User: Which surface does this nanobody cover on its target, a 5'-deoxynucleotidase from Alphaproteobacteria?

Target: MPSETEASALLTFFTQAGALKDTLRSARTATGRVESVAEHSWRLAVMALVLAPTEPGLDLTRVLQLCLIHDLGEALGGDVPAPAQTTDPDRKARERQDVRSVVAALPPAQRDALIAAYDEADAGTTPEARFVKALDKLETCLQHVEGAQVPDFDFAFNLSYGRAATDAVPTIAALRRPVDDRTRARSASARASEPSTA

Starting nanobody: QVQLVESGGGLVQAGGSLRLSCAASGYTSKIFRMGWFRQAPGKEREGVAAMRVKYNIILYADSVKGRFTISRDKGKNTVYLQMDSLKPEDTATYYCAARTQPYYGSDYEHWGQGTQVTVSS

Co-folded model of the target and the binder:
């Protein structure tokens, strides 16, 4: 049973994690509402629930934990758009500091456990973390092809986005192919409706 | 539009305290994060403290941890910076800033006029 002090600390953290519901991503839902980080993380976990059992040797509990917490620092830092992920050399250190700030209210055992899960997801070296990283890129590409059109969205960028990660997991690579077909179709439609670009 | 007004700067002896205020007005419901920045003459502007205001998620620069406290009023869009144990190296113009874009690395779009803090030895 948590003490009154532990209960207050837990509720503080739950409120702060709930900020992910108000942390907006670049993608839209099918009806045009801007996607939240919380919705992304939820669907990522649903996809993992279905697909992780098809991969021998994965710890499903760990996979689901990584899905749920991998973007936790975005409650403070905001979403990291895919084009910006490779152009800021200090981004990883700042993202980790943001996670530490978001979990700061937790009692030490729970806080250290969440930081360890974040570090595993970020490093991407365990089978579970590689699986989650691959699935995260697939989920992002899928959301962009399902969602209402975002003005000036570069669908062609998504054809290369996260390719190495999804290629590393055969089941996810197989699912990526029909998603990429839809990305190509959306890219062609978007270009046909634009003025000449060259 | 978001407007920011700072107050509370001044001259203080080393070891002293000041409390800065930043009142936000206008379309404040779109504010993602508010922060305090400072700039000493001849130096780059640096971040001091920041807050995701609705959720009270807080970040401090290492140089001010344990000495400065960022806080907010409930029901208002006023953010405070309580500065304790002030040192001469804290002397700077202090700026309040607000960021409305939810994306990492987005610039703070709205800035106050700045308030001078001078810490004498």
């Amino acid at each position: 049973m948590p003490s009154e002090t532990e209960a207050s600390a837990l509720l503080t953290f739950f409120t702060q994690a709930g900020a992910l519901k108000d942390t907006l991503r670049s993608a839209r839902t099918a009806t045009g509402r801007v996607e939240s980080v919380a919705e992304h993380s939820w669907r990522l976990a649903v996809m993992a629930l279905v697909l992780a059992p098809t991969e021998p040797g994965l710890d499903l509990t760990r996979v689901l934990q990584l899905c749920l917490i991998h973007d936790l620092g975005e409650a403070l830092g905001g979403d990291v758009p895919a084009p910006a992920q490779t152009t800021d050399p200090d981004r990883k250190a700042r993202e980790r500091q943001d996670v530490r700030s978001v979990v700061a209210a937790l009692p030490p055992a729970q806080r250290d456990a969440l930081i360890a899960a974040y570090d595993e997801a970020d490093a991407g070296t365990t089978p579970e973390a590689r699986f989650v990283k691959a699935l995260d890129k697939l989920e992002t590409c899928l959301q962009h092809v399902e969602g209402a059109q975002v003005p000036d969205f570069d669908f062609a960028f998504n054809l290369s986005y996260g390719r190495a990660a999804t290629d590393a997991v055969p089941t996810i690579a197989a699912l990526r192919r029909p998603v990429d077909d839809r990305t190509r179709a959306r890219s062609a439609s978007a270009r046909a409706s634009e003025p000449s670009t060259a | 539009q978001v407007q920011l007004v700072e107050s509370g700067g001044g001259l203080v002896q080393a070891g002293g305290s000041l409390r800065l205020s930043c009142a936000a007005s206008g379309y404040t419901s779109k504010i993602f994060r508010m922060g305090w920045f400072r700039q000493a003459p001849g130096k780059e502007r640096e971040g001091v403290a920041a807050m995701r205001v609705k959720y009270n998620i807080i970040l401090y620069a290492d140089s001010v941890k344990g000495r400065f406290t960022i806080s907010r009023d409930k029901g208002k869009n006023t953010v405070y910076l309580q500065m304790d144990s002030l040192k001469p190296e804290d002397t700077a113009t202090y700026y309040c800033a607000a960021r409305t874009q939810p994306y990492y690395g987005s610039d703070y779009e709205h800035w106050g006029q700045g308030t001078q803090v001078t810490v004498s030895s």

Reply: It covers helical stretches around target Gln16, Leu76 and Asp98, plus the loops Thr23 to Ser26 and Gly78 to Pro81. Numbering is sequential along each chain, not an antibody scheme. All structures and outcomes here are computed predictions, not measurements.

User: In the binder, CDR1 Phe32 rests on target Leu76, Gly77 and Gly78. CDR2 Tyr55 lies along target Thr15, Gly18 and Ala19 and hydrogen-bonds to Gln16 and Asp22. Could F32E with Y55D boost binding?

Reply: No, it is predicted to weaken binding greatly, and no reliable pose emerges. Both rings give way to acids, one near target Asp22, which may repel it. Either mutation could be responsible.

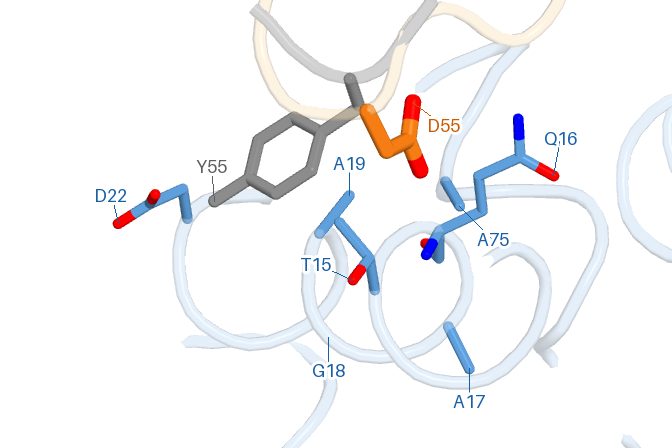
Y55D on the earlier pose, with the old side chain gray, the new one orange, and target residues including Gln16 and Asp22 blue. In every panel, a dashed line is a polar contact in that particular model; the description keeps to bonds found in a majority of the models.

User: At those same contacts, is the F32Y and Y55I variant going to bind worse?

Reply: Yes, it is predicted to be far worse, with no dependable placement. Isoleucine lacks tyrosine's ring and hydroxyl, though the added hydroxyl at binder position 32 could also interfere.

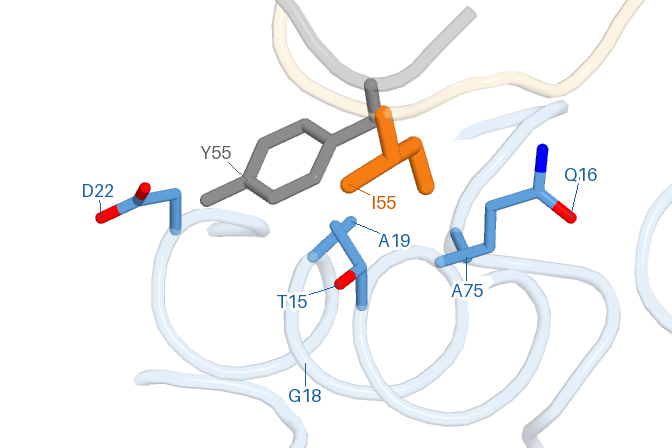
Y55I on the earlier pose, beside target Thr15, Ala19 and Asp22.

User: Binder Gly105 in CDR3 has no stable target contact. Does G105N improve binding?

Reply: No, the prediction is roughly neutral. Asparagine finds no lasting partner either, and glycine stays.

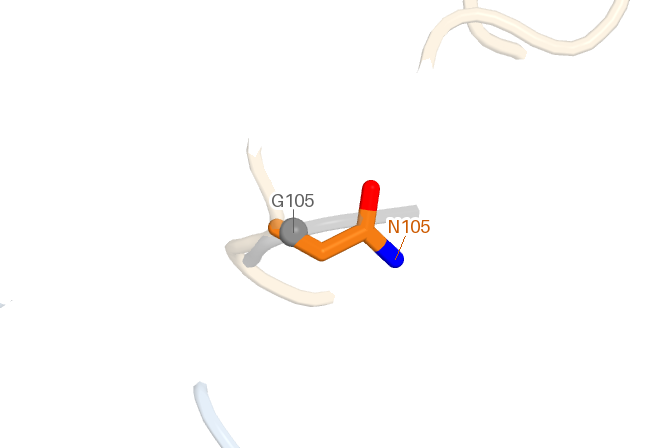
G105N, with no target residue close enough to draw.

User: In CDR3, Arg99 hydrogen-bonds to target Gly77's backbone. Binder Tyr104 touches target Gly77, Val80, Arg91 and Arg94, bonding to Arg94 and Asp79's backbone. Could R99N with Y104I strengthen binding?

Reply: No, modelled binding is weaker, and the pose becomes uncertain. The shorter side chains may not reach those partners, but their effects cannot be separated.

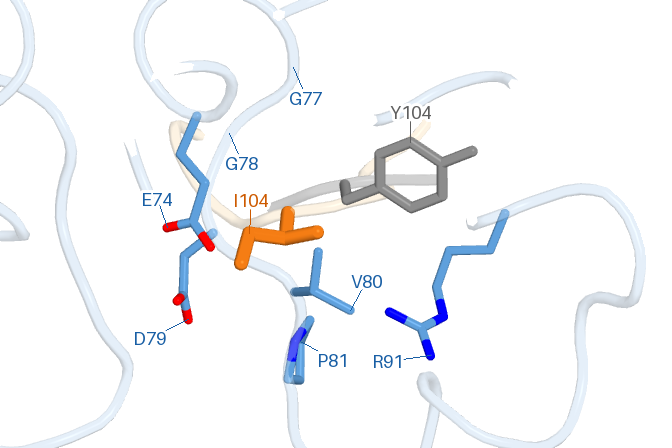
Y104I on the earlier pose, near target Gly77, Asp79, Val80 and Arg91.

User: CDR3 Pro102 shares a backbone hydrogen bond with target Asp79. Does P102K improve binding?

Reply: Yes, predicted binding improves, making this the best design so far. The lysine holds no steady contact, but binder Gln101 now bonds to the backbones of target Asp22 and Leu24, and binder Arg33 leans on target Leu76. Binder Tyr104 leaves target Asp79 and Val80, and binder Tyr55 leaves target Gly18. Removing the rigid proline may let CDR3 settle differently.

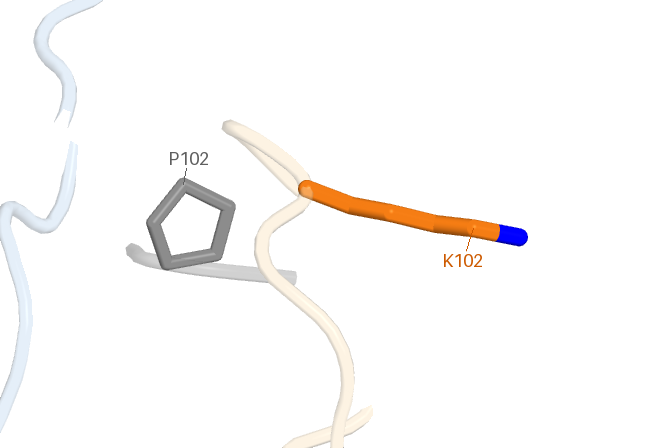
P102K, with the old binder laid onto the new pose and no target residue within drawing range.

User: CDR1 Arg33 touches target Leu76 and bonds to its backbone, while CDR2 Asn56's backbone bonds to target Gln16. Is the R33A and N56G variant going to bind worse?

Reply: Yes, far worse in the prediction, which finds no convincing pose. Alanine cannot supply arginine's hydrogen bond and glycine may loosen CDR2, so either could contribute.

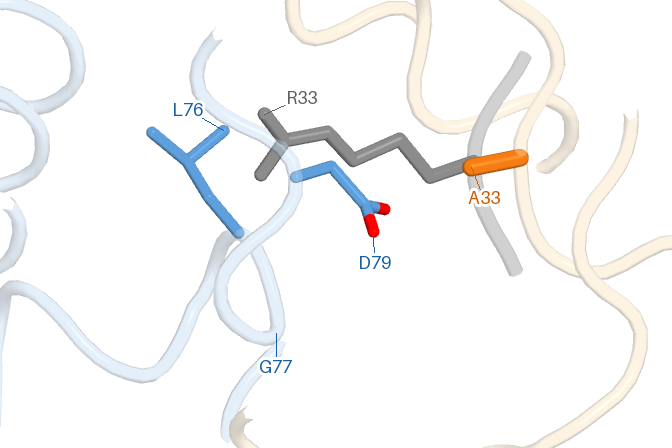
R33A beside target Leu76, Gly77 and Asp79.

User: Binder Tyr55 still meets target Thr15, Gln16, Ala19 and Asp22, and CDR2 Leu59 touches target Gln97. Could Y55G with L59P boost binding?

Reply: No, predicted binding falls sharply, and the placement is left unresolved. Losing the ring could do this, as could proline distorting the backbone.

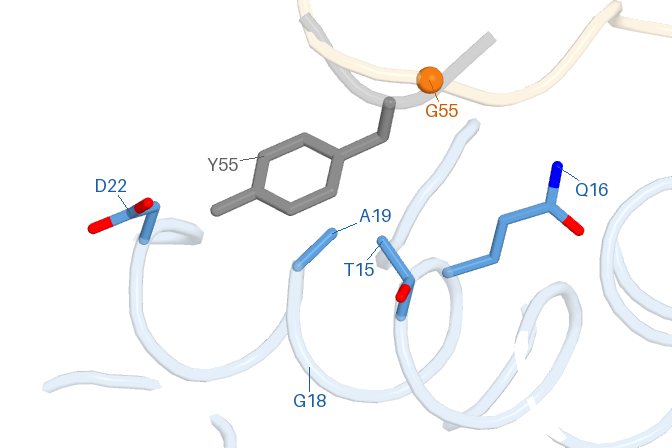
Y55G on the earlier pose, near target Thr15, Ala19 and Asp22.

User: Binder Gln101 touches target Leu24 and bonds to the Asp22 and Leu24 backbones. Does Q101R improve binding?

Reply: No, it makes predicted binding worse. Arginine still touches target Leu24 but loses the hydrogen bonds, suggesting that glutamine's shorter amide fits this backbone better.

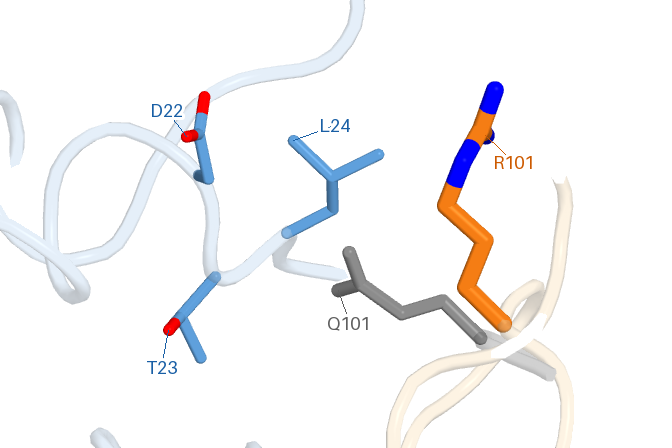
Q101R beside target Asp22, Thr23 and Leu24.

User: Y55G alone removes the binder's ring from target Thr15 and Ala19. Is this variant going to bind worse?

Reply: Yes, it is expected to bind far worse, without a trustworthy pose. This mutation is therefore damaging even without L59P, probably through lost packing and the lost bond to target Asp22.

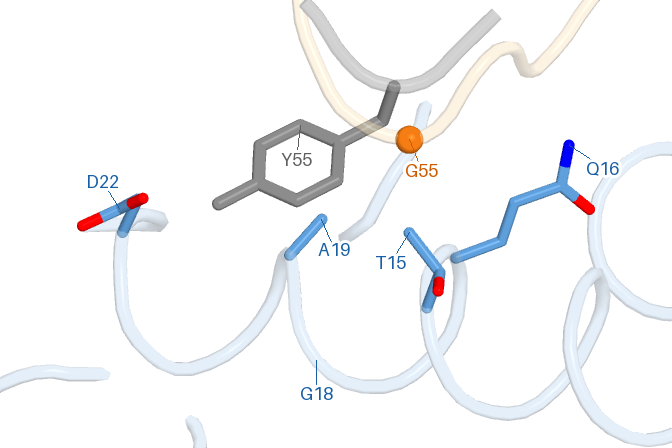
Y55G on the earlier pose, facing target Gln16, Ala19 and Asp22.

User: Binder Phe32 covers target Leu76, Gly77 and Gly78. Could F32H tighten binding?

Reply: No, computed binding is much weaker, and no clear pose emerges. This glycine-rich patch may prefer a nonpolar ring, which also fits the paired variants carrying glutamate or tyrosine here.

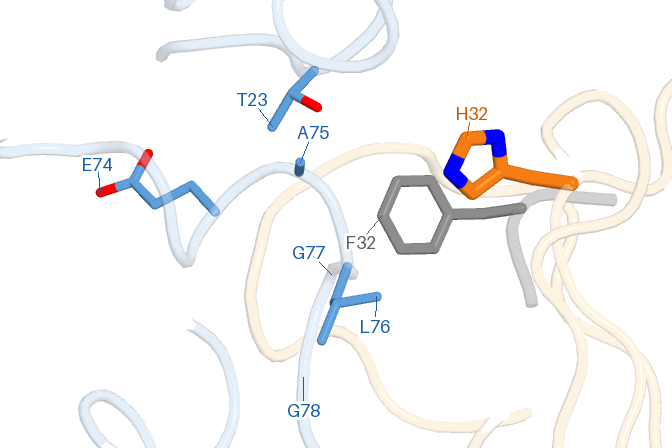
F32H beside target Leu76, Gly77 and Gly78.

User: Does Y55H, changing the binder's ring against target Thr15, Ala19 and Asp22, improve binding?

Reply: No, predicted binding is far worse and the pose unreliable. Alongside the aspartate, isoleucine and glycine variants, this suggests the site needs tyrosine's combination of broad ring and far-reaching hydroxyl.

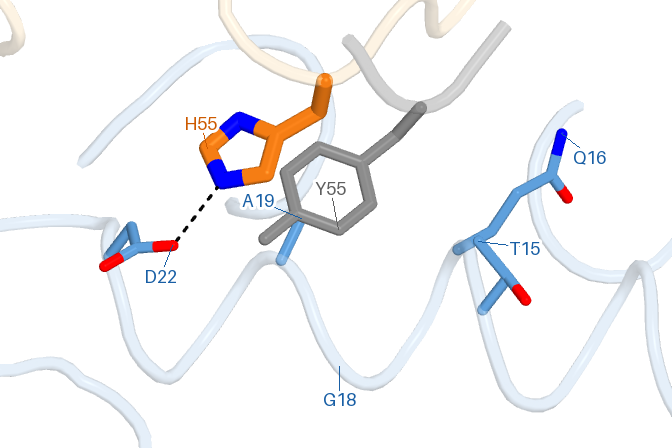
Y55H near target Thr15, Ala19 and Asp22.

User: CDR2 Ala50 has no stable contact, and binder Leu59 touches target Gln97. Is the A50R and L59H variant going to bind worse?

Reply: No, it is predicted to bind better, and both mutations join P102K in the best design so far. Arg50 lies against target Arg94 and forms a salt bridge with Asp98, while His59 keeps the Gln97 contact. Elsewhere, binder Arg33 gains a bond to target Gly77's backbone, and binder Arg52 replaces it against Leu76. Binder Tyr104 replaces Tyr103 on target Pro81, and binder Gln101 loses its bond to target Leu24. The salt bridge is a plausible cause, though this pair cannot establish that.

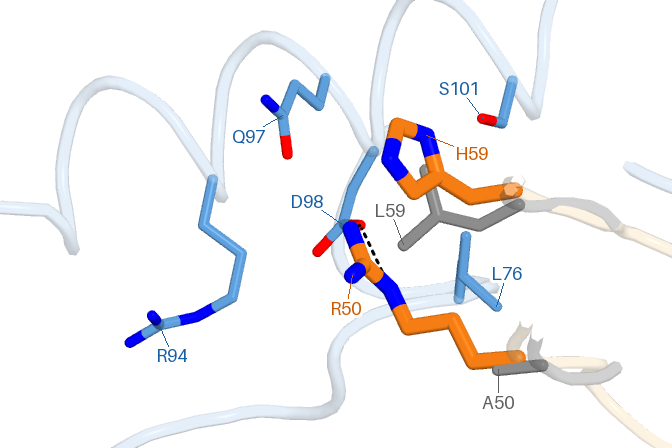
A50R and L59H near target Arg94, Gln97 and Asp98.

User: CDR1 Lys30 makes no lasting target contact. Could K30S boost binding?

Reply: Yes, it is predicted to, and it enters the best design so far. Serine has no steady partner either. Binder Arg33 regains its packing against target Leu76, but the contacts do not clearly explain the gain.

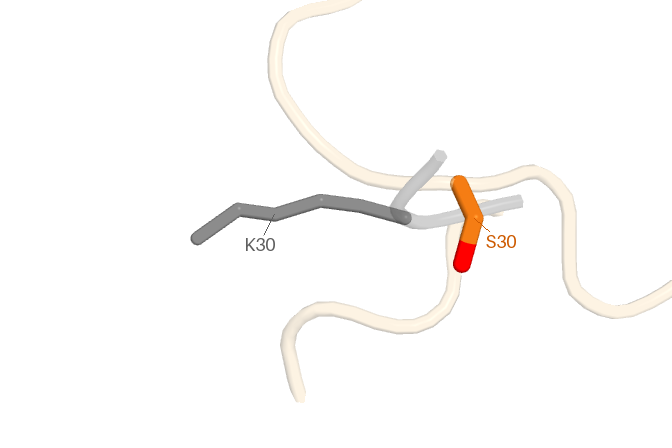
K30S, with no target residue near enough to show.

User: Binder Tyr104 now rests on target Arg25, Ser26 and Pro81. Does Y104F improve binding?

Reply: No, it is predicted to be roughly neutral, so tyrosine stays. Phenylalanine keeps those contacts and adds target Leu24, while binder Arg33 loses its packing on target Leu76. The hydroxyl appears dispensable.

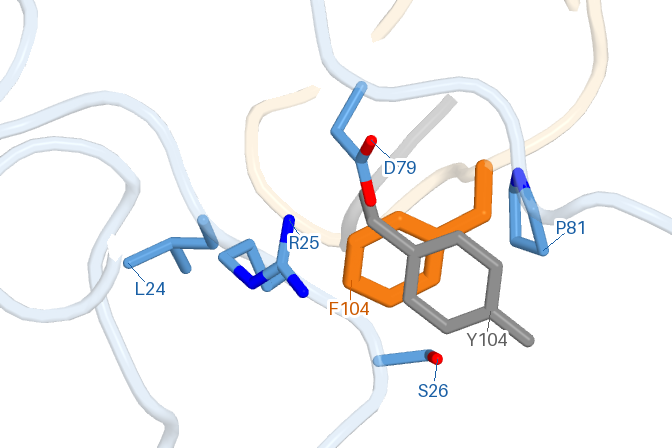
Y104F beside target Leu24, Arg25, Ser26 and Pro81.

User: CDR2 Arg52 touches target Leu76 and hydrogen-bonds to Thr23 and the backbones of Asp22 and Ala75. Is the R52S variant going to bind worse?

Reply: Yes, modelled binding is far worse. Serine only grazes target Ala75 and Leu76. Binder Phe32 shifts from target Gly78 to Asp22, and binder Arg33 loses its bond to target Gly77. Arginine's length and hydrogen-bond donors probably let it bridge separate target segments that serine cannot span.

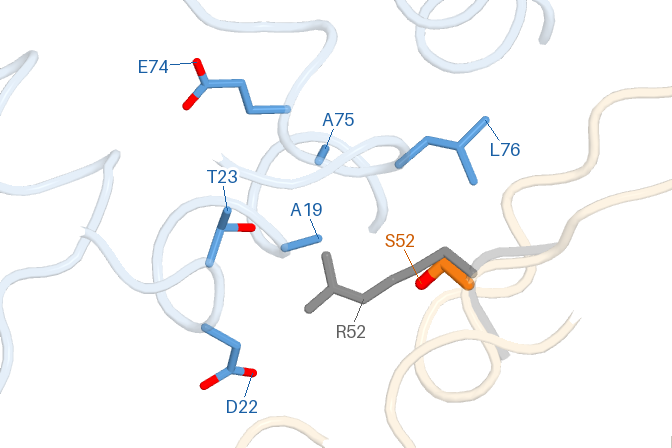
R52S near target Asp22, Thr23, Ala75 and Leu76.

User: Binder Arg50 touches target Arg94, pairs with Asp98 and now also bonds to Gln97. Could R50A boost binding?

Reply: No, it is expected to weaken binding greatly. Alanine loses those contacts, and binder Arg33 and Arg52 stop packing against target Leu76. Since binder His59 remains, this isolates Arg50's importance, probably as a long, positive partner for target Asp98.

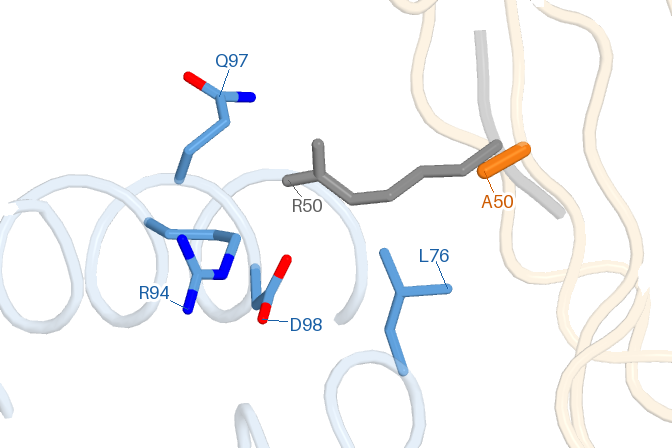
R50A beside target Arg94, Gln97 and Asp98.

User: Which design is best overall?

Reply: The one carrying K30S, A50R, L59H and P102K. It is predicted to bind far better than the start, with a confidently modelled interface.

Final nanobody: QVQLVESGGGLVQAGGSLRLSCAASGYTSSIFRMGWFRQAPGKEREGVARMRVKYNIIHYADSVKGRFTISRDKGKNTVYLQMDSLKPEDTATYYCAARTQKYYGSDYEHWGQGTQVTVSS

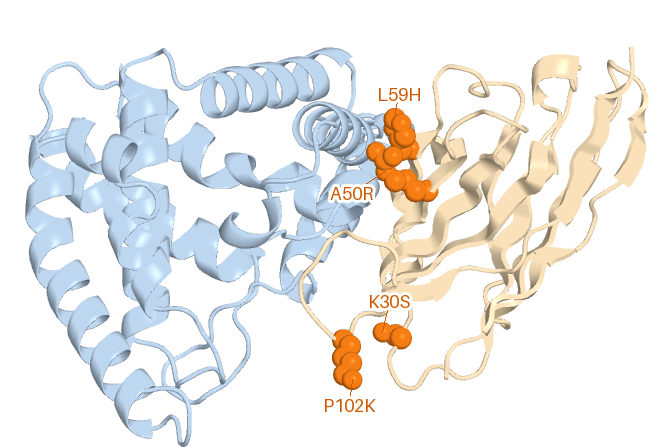
The final complex, with the target pale blue, the binder pale orange, and side chains that differ from the start as orange spheres.

User: What does this target want from a binder?

Reply: The predictions favor arginine at binder position 50 for target Asp98, and at 52 to bridge target Asp22, Thr23 and Ala75. They favor tyrosine at binder position 55 against the target helix bearing Ala19 and Asp22, phenylalanine at 32 over target Gly78, and glutamine at 101 for target Asp22's backbone. Binder Arg33 holds the backbone of target Leu76 and Gly77, though it is never changed alone. Binder Ile57 sits among target Ala75, Leu76 and Val102, but is untested.

Away from direct contact, the predictions prefer serine to lysine at binder position 30 and lysine to proline at 102. Position 104 accepts tyrosine or phenylalanine, and His59's own contribution is unknown. The predictions argue against shortening the interface arginines, lengthening Gln101 to arginine, or replacing Phe32 or Tyr55 with smaller or more polar side chains.